# Side-chain choices for a minibinder against ribonuclease VapC

This site on the bacterial ribonuclease VapC mixes nonpolar side chains with acidic and basic residues and exposed backbone. A binder has to cover the nonpolar surface without leaving polar groups stripped of water and short of partners.

Target sequence: MTDYILDTDTCIFWLKGSDRVDRRIRDVGPRALSIAVITECELYYGAYKSHRREQNIAVVDSLRRRVSTLHTSQETAPVYGALKADLSQRGEVLDDADILIASIALVHRRVLVTHNTKHFHRIPGLSIEDWV

Starting minibinder, 86 residues: SKMESFIYFTFEVQSVLMRSENMEDKDLVEILKRLMRRQMKVSSEGVREELQRAIEEIEKLPAEKIAAALFDSFDRAVAIIAEEEQ

Structure prediction before any mutation:
Amino acid sequence: MTDYILDTDTCIFWLKGSDRVDRRIRDVGPRALSIAVITECELYYGAYKSHRREQNIAVVDSLRRRVSTLHTSQETAPVYGALKADLSQRGEVLDDADILIASIALVHRRVLVTHNTKHFHRIPGLSIEDWV
Amino acid sequence: SKMESFIYFTFEVQSVLMRSENMEDKDLVEILKRLMRRQMKVSSEGVREELQRAIEEIEKLPAEKIAAALFDSFDRAVAIIAEEEQ
């Protein structure tokens, strides 16, 4: 059974009503879905700065209760360090949040779902799908 | 399963709320009621009662309070489904 971690952009496409993302979610089932706590941070930031703040906070609260939340662990730190060092040596610039999400995906053996495939395709061992 | 059906319904409500930025409050309430009534048709008596109470509640609430009230109701419905499936 394949399990997935959705990045922030995929979550936004989903919440904005993308038919393609919705179809994939129905195909894989809700138990296969996860988001990193870093993605939750970004979603809450969007909600807190929005015009419908209270409503959008409630949406993010609900979403995090319905999917698995993935956190960093003891194993994440060395994976993150190795990945960041490797990308830096190759001249690749990736946000710390993206490196963390990739590290969490690797440690938890999840397929990363992202529309930013160019960011992530150079990371060895990382399985990537684009549901958009 | 009844649980998966309900979870997909909650995702649908989340999406309606996220797309509601330019929507009139009365139109949002009507869409939410329609979604809940549709879900009631495939739900147990306990879940139907919970959703009916949610419909009545959102008619009385200020718009900014609607989402939190709905998701609290949906958490209770999930608990009901979990008991029924045991």

The binder meets VapC mainly through its first helix, the loop that follows, and its fourth helix. All structures here are computed, and each effect on binding is judged from a model's assessment of the predicted interface, not measured.

Design 1. Leu17→Phe + Glu64→Pro is predicted to boost binding over the starting design. In the first helix, Phe17 keeps leucine's backbone hydrogen bond to target Gln55 and its packing against Gln55 and Val59. In the fourth, position 64 still touches target Glu54, now joined by binder Lys65. The ring may fill the space better, and removing an acid beside Glu54 may ease repulsion, but the effects cannot be separated. Both mutations carry forward.

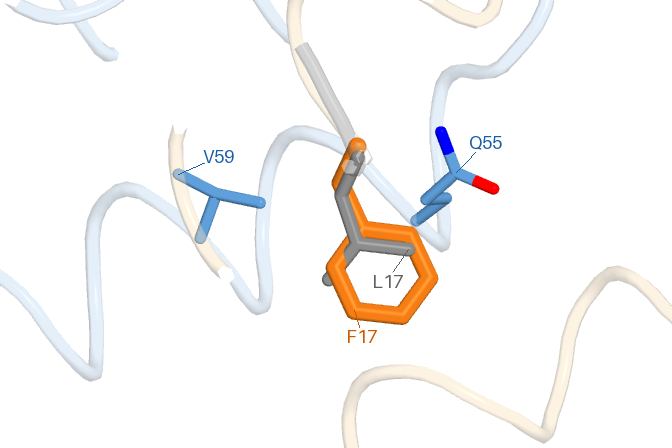
Leu17→Phe beside target Gln55 and Val59, with the old side chain gray, the new one orange and target residues blue. The close-ups each come from a single predicted structure, whose polar contacts are dashed; some don't hold up in repeat predictions, and the text doesn't count them.

Design 2. Ser15→Trp + Ala67→Asn is predicted to weaken binding sharply relative to the best design so far. Before the change, binder Ser15 hydrogen-bonds to the backbone of target Leu15 and Gly17, and binder Ala67 rests against target Gln55. The variant cannot be placed reliably on VapC, so crowding by the larger side chains is only a guess.

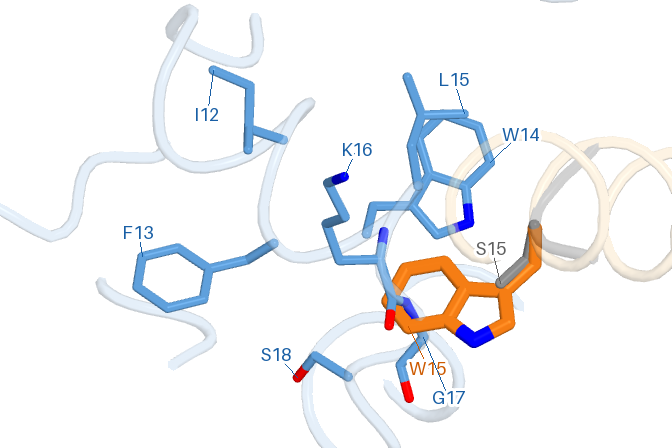
Ser15→Trp laid onto the earlier design's pose, near target residues Ile12 through Ser18.

Design 3. Phe17→Thr + Ala63→Tyr is predicted to diminish binding. Thr17 still reaches target Gln55 and Val59, while position 63 makes no consistent contact in either form. Elsewhere, binder Tyr8 parts from target Ile25 and binder Glu21 from target His51. Threonine's smaller nonpolar surface is a plausible cause, though a contribution from Tyr63 cannot be excluded.

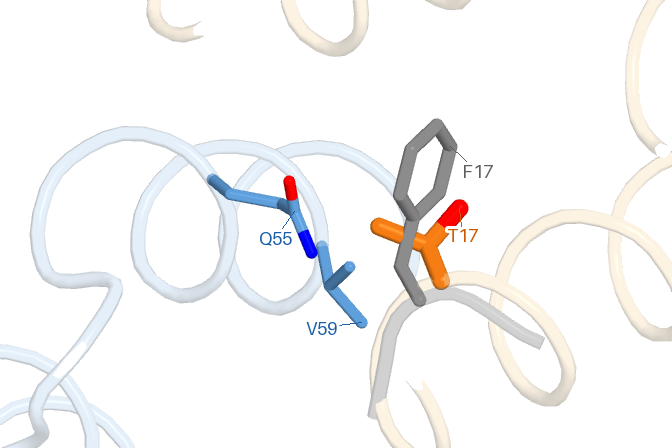
Phe17→Thr beside target Gln55 and Val59.

Design 4. With Glu21→Arg + Phe71→Met, binding is predicted to weaken greatly. Phe71, in the fourth helix, spans target Ala58, Val59 and Ser62, whereas methionine reaches only Ser62. In the binder's loop, Glu21 lies against target His51, but arginine merely grazes the like-charged target Arg52. Either loss could matter.

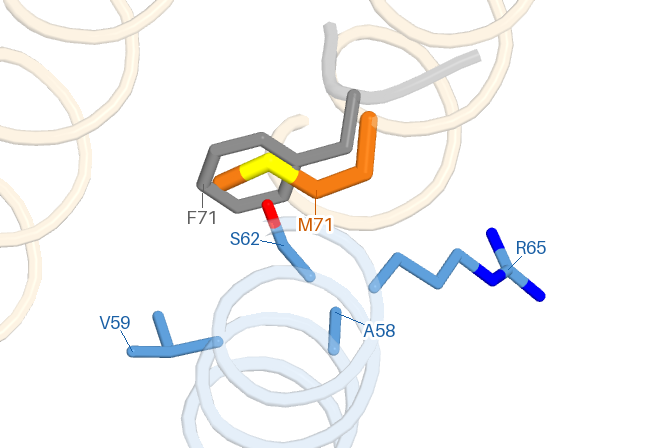
Phe71→Met with target Ala58, Val59, Ser62 and Arg65.

Design 5. Phe17→Ser on its own is predicted to diminish binding severely. The backbone hydrogen bond and packing with target Gln55 survive, but contact with target Val59 disappears. This suggests that position 17 needs enough nonpolar bulk to cover the valine, which also fits the milder loss in the threonine design.

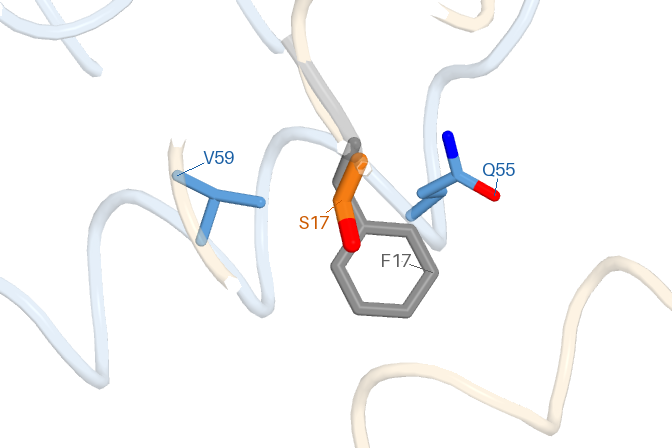
Phe17→Ser beside target Gln55 and Val59.

Design 6. Ser15→Trp + Glu21→Tyr is predicted to weaken binding substantially. Trp15 lies against target Trp14, Gly17 and Asp22 and hydrogen-bonds to the Trp14 backbone, while Tyr21 gives up target His51 and only brushes Arg52. Binder Tyr8 and Phe11 both lose target Ile25, and binder Gln14 loses its packing against target Leu63. The rigid indole may make room for itself at the expense of its own helix, although the loop mutation could share the blame.

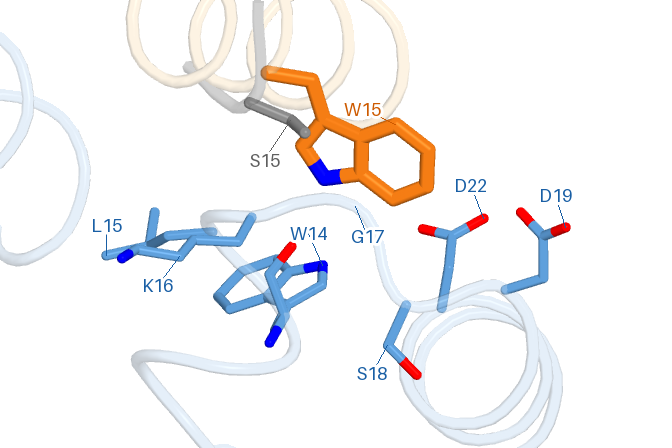
Ser15→Trp among target Trp14, Leu15, Gly17 and Asp22.

Design 7. Met18→Ile leaves predicted binding essentially unchanged. Both side chains reach from the first helix to target Leu15 and Val59. Isoleucine drops target Asn56 and trades a backbone hydrogen bond to target Lys16 for packing against it. Either nonpolar residue seems adequate, and Met18 stays.

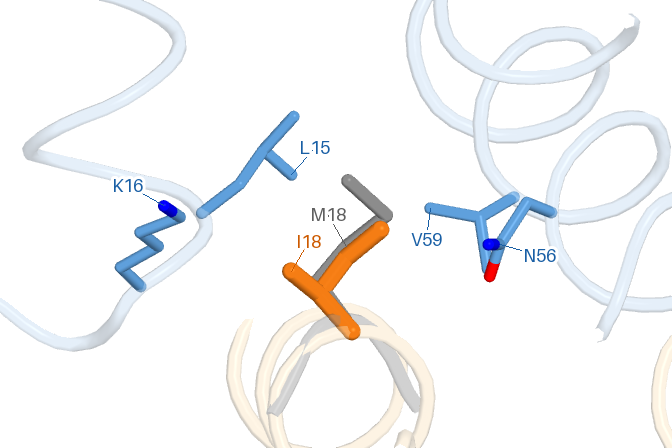
Met18→Ile with target Leu15, Lys16, Asn56 and Val59.

Design 8. Ser15→Arg is predicted to strengthen binding. Where serine bonds only to backbone, arginine forms salt bridges with target Asp19 and Asp22, lies along target Trp14 and Leu15, and hydrogen-bonds to the backbone of Trp14 and Gly17. A flexible stem with a positive tip appears well suited to this acidic patch. Binder Glu12 also pairs with target Arg26, while binder Gln14 loses its hydrogen bond to the backbone of target Leu63. Arg15 joins Phe17 and Pro64 in the best design so far.

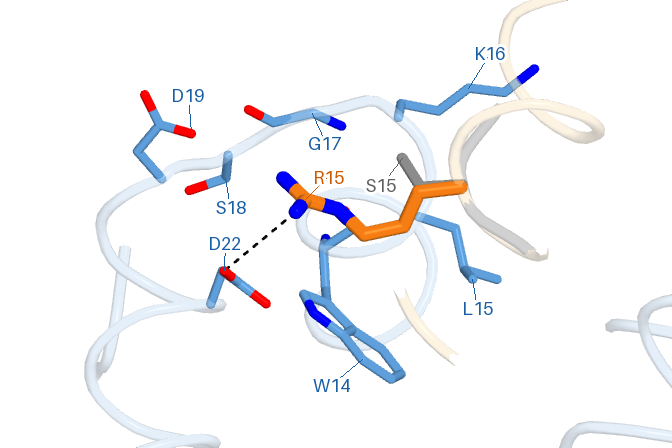
Ser15→Arg among target Trp14, Leu15, Gly17, Asp19 and Asp22.

Design 9. Phe11→Ile + Phe74→Tyr is predicted to diminish binding sharply. Phe11, in the first helix, nestles among target Trp14, Ile25, Pro30, Arg66 and Val67, and isoleucine retains only Trp14. Position 74 loses just a marginal touch on target Arg66. Binder Glu4, Glu12 and Gln14 lose interactions too. An underfilled nonpolar pocket is the likeliest explanation, though neither mutation is tested alone.

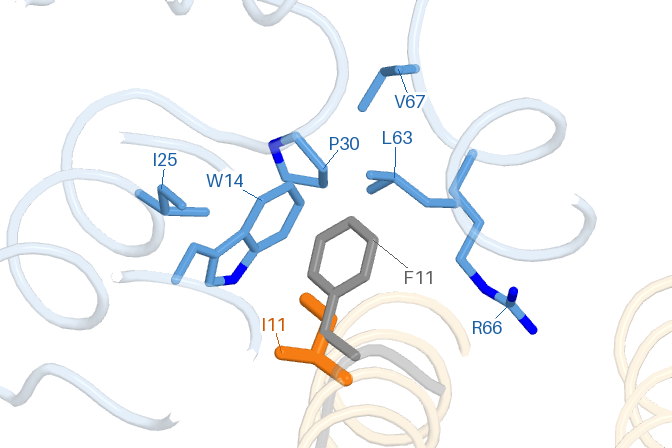
Phe11→Ile with target Trp14, Ile25, Pro30, Leu63, Arg66 and Val67.

Design 10. Gln14→Ser makes little difference to predicted binding. Binder Gln14 touches target Val59, Ser62 and Leu63 and hydrogen-bonds to Ser62, whereas serine scarcely reaches Val59. The contacts do not explain this tolerance; perhaps they only just repay the cost of burying a polar amide. Gln14 is kept.

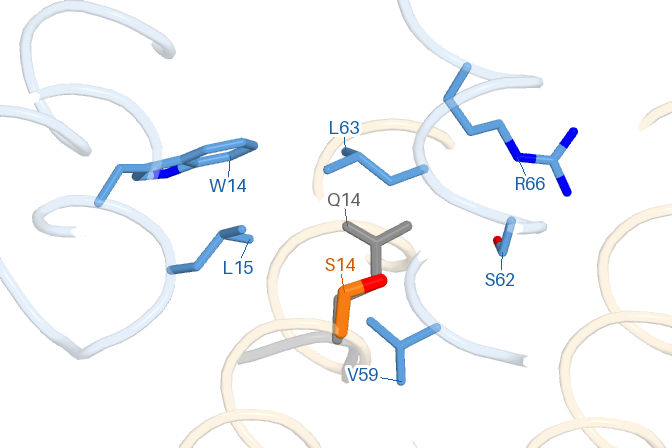
Gln14→Ser near target Val59, Ser62 and Leu63.

Design 11. For Phe17→Arg + Glu21→Arg, the prediction is much weaker binding. The original residues lie against target Gln55 and Val59, and target His51, respectively, but no dependable arrangement of the new complex emerges. Added positive charge may sit poorly beside the target's nonpolar Val59 and basic Arg52.

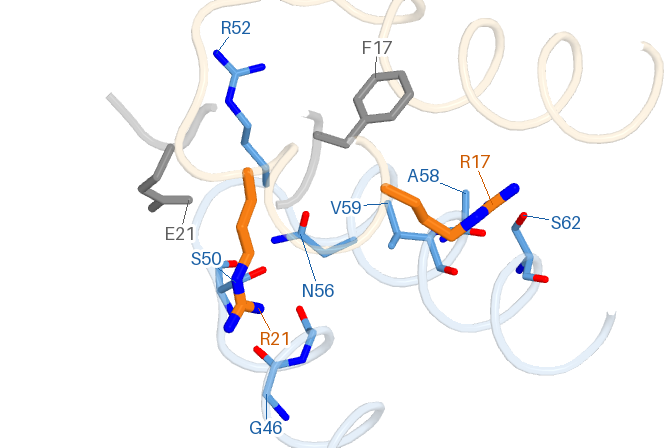
Phe17→Arg + Glu21→Arg laid onto the earlier design's pose, near target Ser50, Arg52, Asn56 and Val59.

Design 12. Arg15→Lys + Asp25→Trp is predicted to leave binding about level. Lysine keeps the salt bridge to target Asp22 and the packing against Trp14 and Leu15, but loses Asp19 and the hydrogen bonds to backbone. In the second helix, Trp25 replaces a salt bridge to target Arg52 with packing. Lysine may preserve enough of arginine's role, or the mutations may offset each other. Neither carries forward.

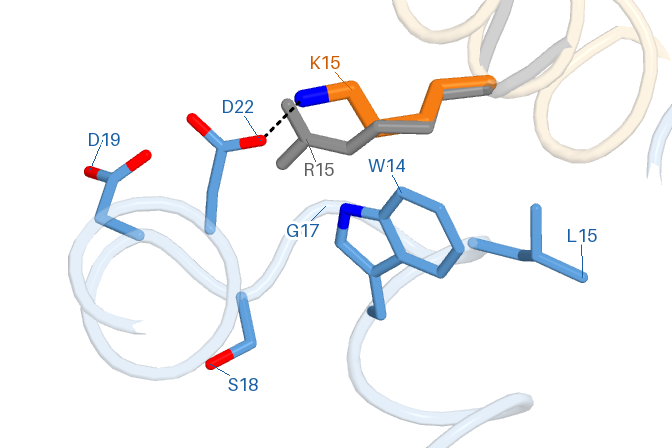
Arg15→Lys among target Trp14, Leu15, Asp19 and Asp22.

Design 13. Glu21→Ala + Phe71→Tyr is predicted to weaken binding greatly. Ala21 loses target His51 and only skims Arg52, while Tyr71 still covers target Ala58, Val59 and Ser62. So small a change in contacts hardly explains the drop. The missing glutamate or a poorly accommodated tyrosine hydroxyl could be responsible.

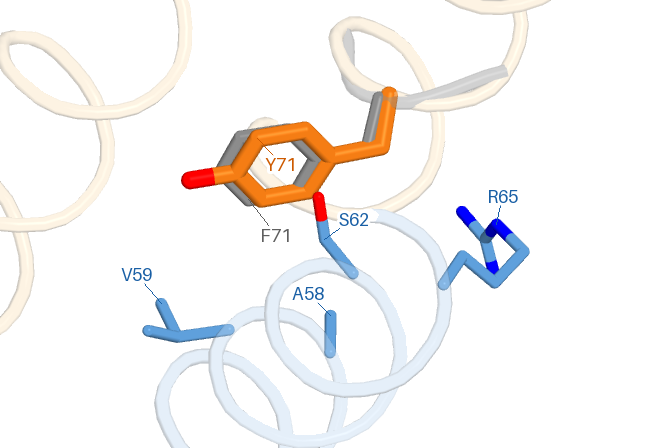
Phe71→Tyr with target Ala58, Val59, Ser62 and Arg65.

Design 14. With Arg15→Pro + Asp75→Glu, binding is predicted to diminish steeply. Proline touches target Lys16 and Gly17 but forfeits arginine's salt bridges and hydrogen bonds. Lacking a backbone NH, it may also distort the first helix, where binder Glu4 and Gln14 lose contacts. In the fourth helix, Glu75 keeps the salt bridge to target Arg66, but the one to Arg65 gives way to simple packing, which may add to the loss.

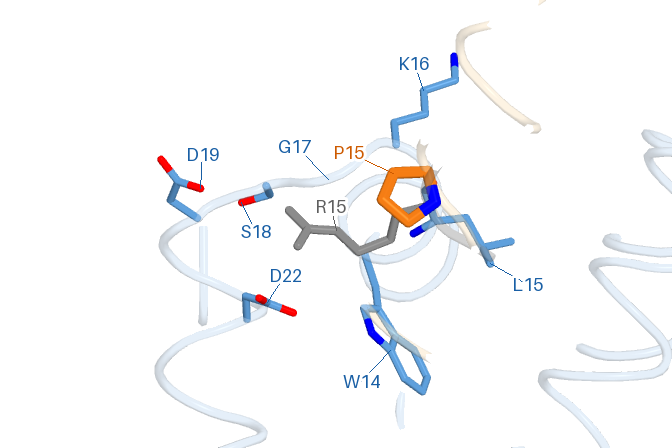
Arg15→Pro among target Lys16, Gly17, Asp19 and Asp22.

Design 15. Tyr8→Leu + Val78→Gln is predicted to boost binding. Leu8 stays against target Arg26 and Pro30, giving up tyrosine's packing against Ile25 and its hydrogen bonds to the target backbone. In the fourth helix, Gln78 hydrogen-bonds to target Arg66, which valine hardly reaches, and binder Thr10 replaces Phe11 against that arginine. A polar partner for Arg66 may explain the gain, but leucine could contribute as well. Both mutations carry forward.

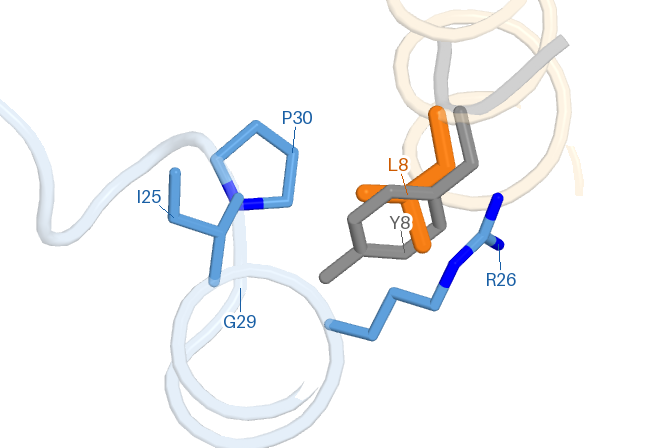
Tyr8→Leu beside target Ile25, Arg26, Gly29 and Pro30.

Design 16. Phe71→Ile is predicted to weaken binding severely. Isoleucine keeps target Ala58 and Ser62 but misses Val59, and binder Pro64 and Lys65 both stop packing against target Glu54. Nonpolar character alone therefore seems insufficient: the reach and flat shape of the phenyl ring probably help seat the fourth helix. Phe71 stays.

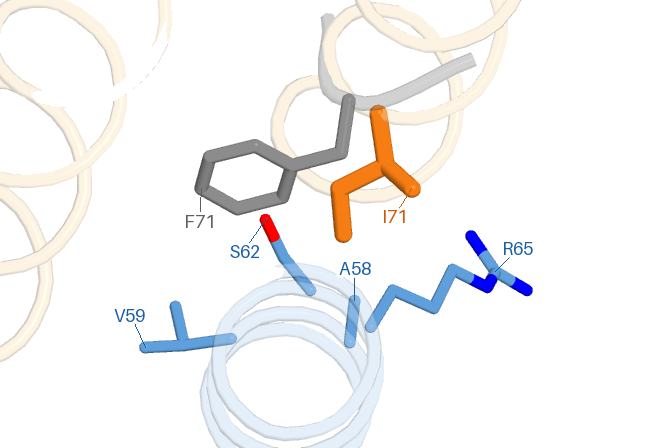
Phe71→Ile with target Ala58, Val59, Ser62 and Arg65.

The best overall is design 15, which carries Tyr8→Leu + Ser15→Arg + Leu17→Phe + Glu64→Pro + Val78→Gln and is predicted to bind far more strongly than the start.

Final sequence: SKMESFILFTFEVQRVFMRSENMEDKDLVEILKRLMRRQMKVSSEGVREELQRAIEEIEKLPAPKIAAALFDSFDRAQAIIAEEEQ

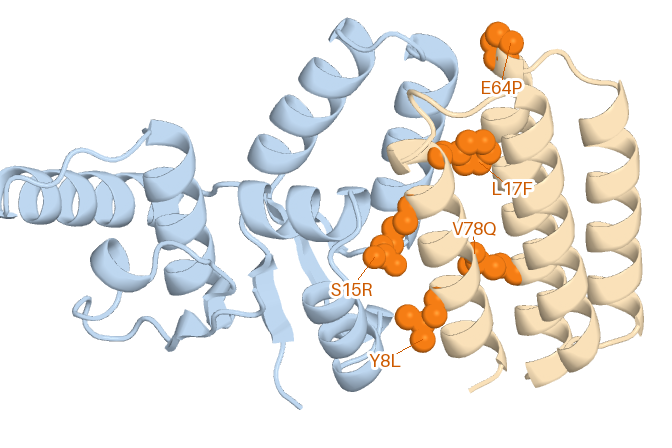
The whole final complex, with VapC pale blue, the binder pale orange and the side chains that differ from the start as orange spheres.

Against VapC, the predictions favor a binder anchored by phenylalanines: Phe11 in the pocket around target Trp14, Ile25 and Pro30, and Phe17 and Phe71 over target Val59. Single mutations support positions 17 and 71, while the case for 11 rests on a paired change. At binder position 15, they favor a long, positive side chain facing target Asp19 and Asp22, with arginine best supported.

Around this core, the favored design offers Asp75 and Gln78 to target Arg66, Leu8 to target Pro30, an uncharged Pro64 to target Glu54, and Glu21 to target His51, though none is tested alone. Binder positions 14 and 18 tolerate serine and isoleucine, respectively. The predictions argue against small polar residues at 17 and isoleucine at 71. From paired mutations, they also caution against tryptophan or proline at 15, arginine at 17, methionine or tyrosine at 71, and replacing Phe11 or Glu21.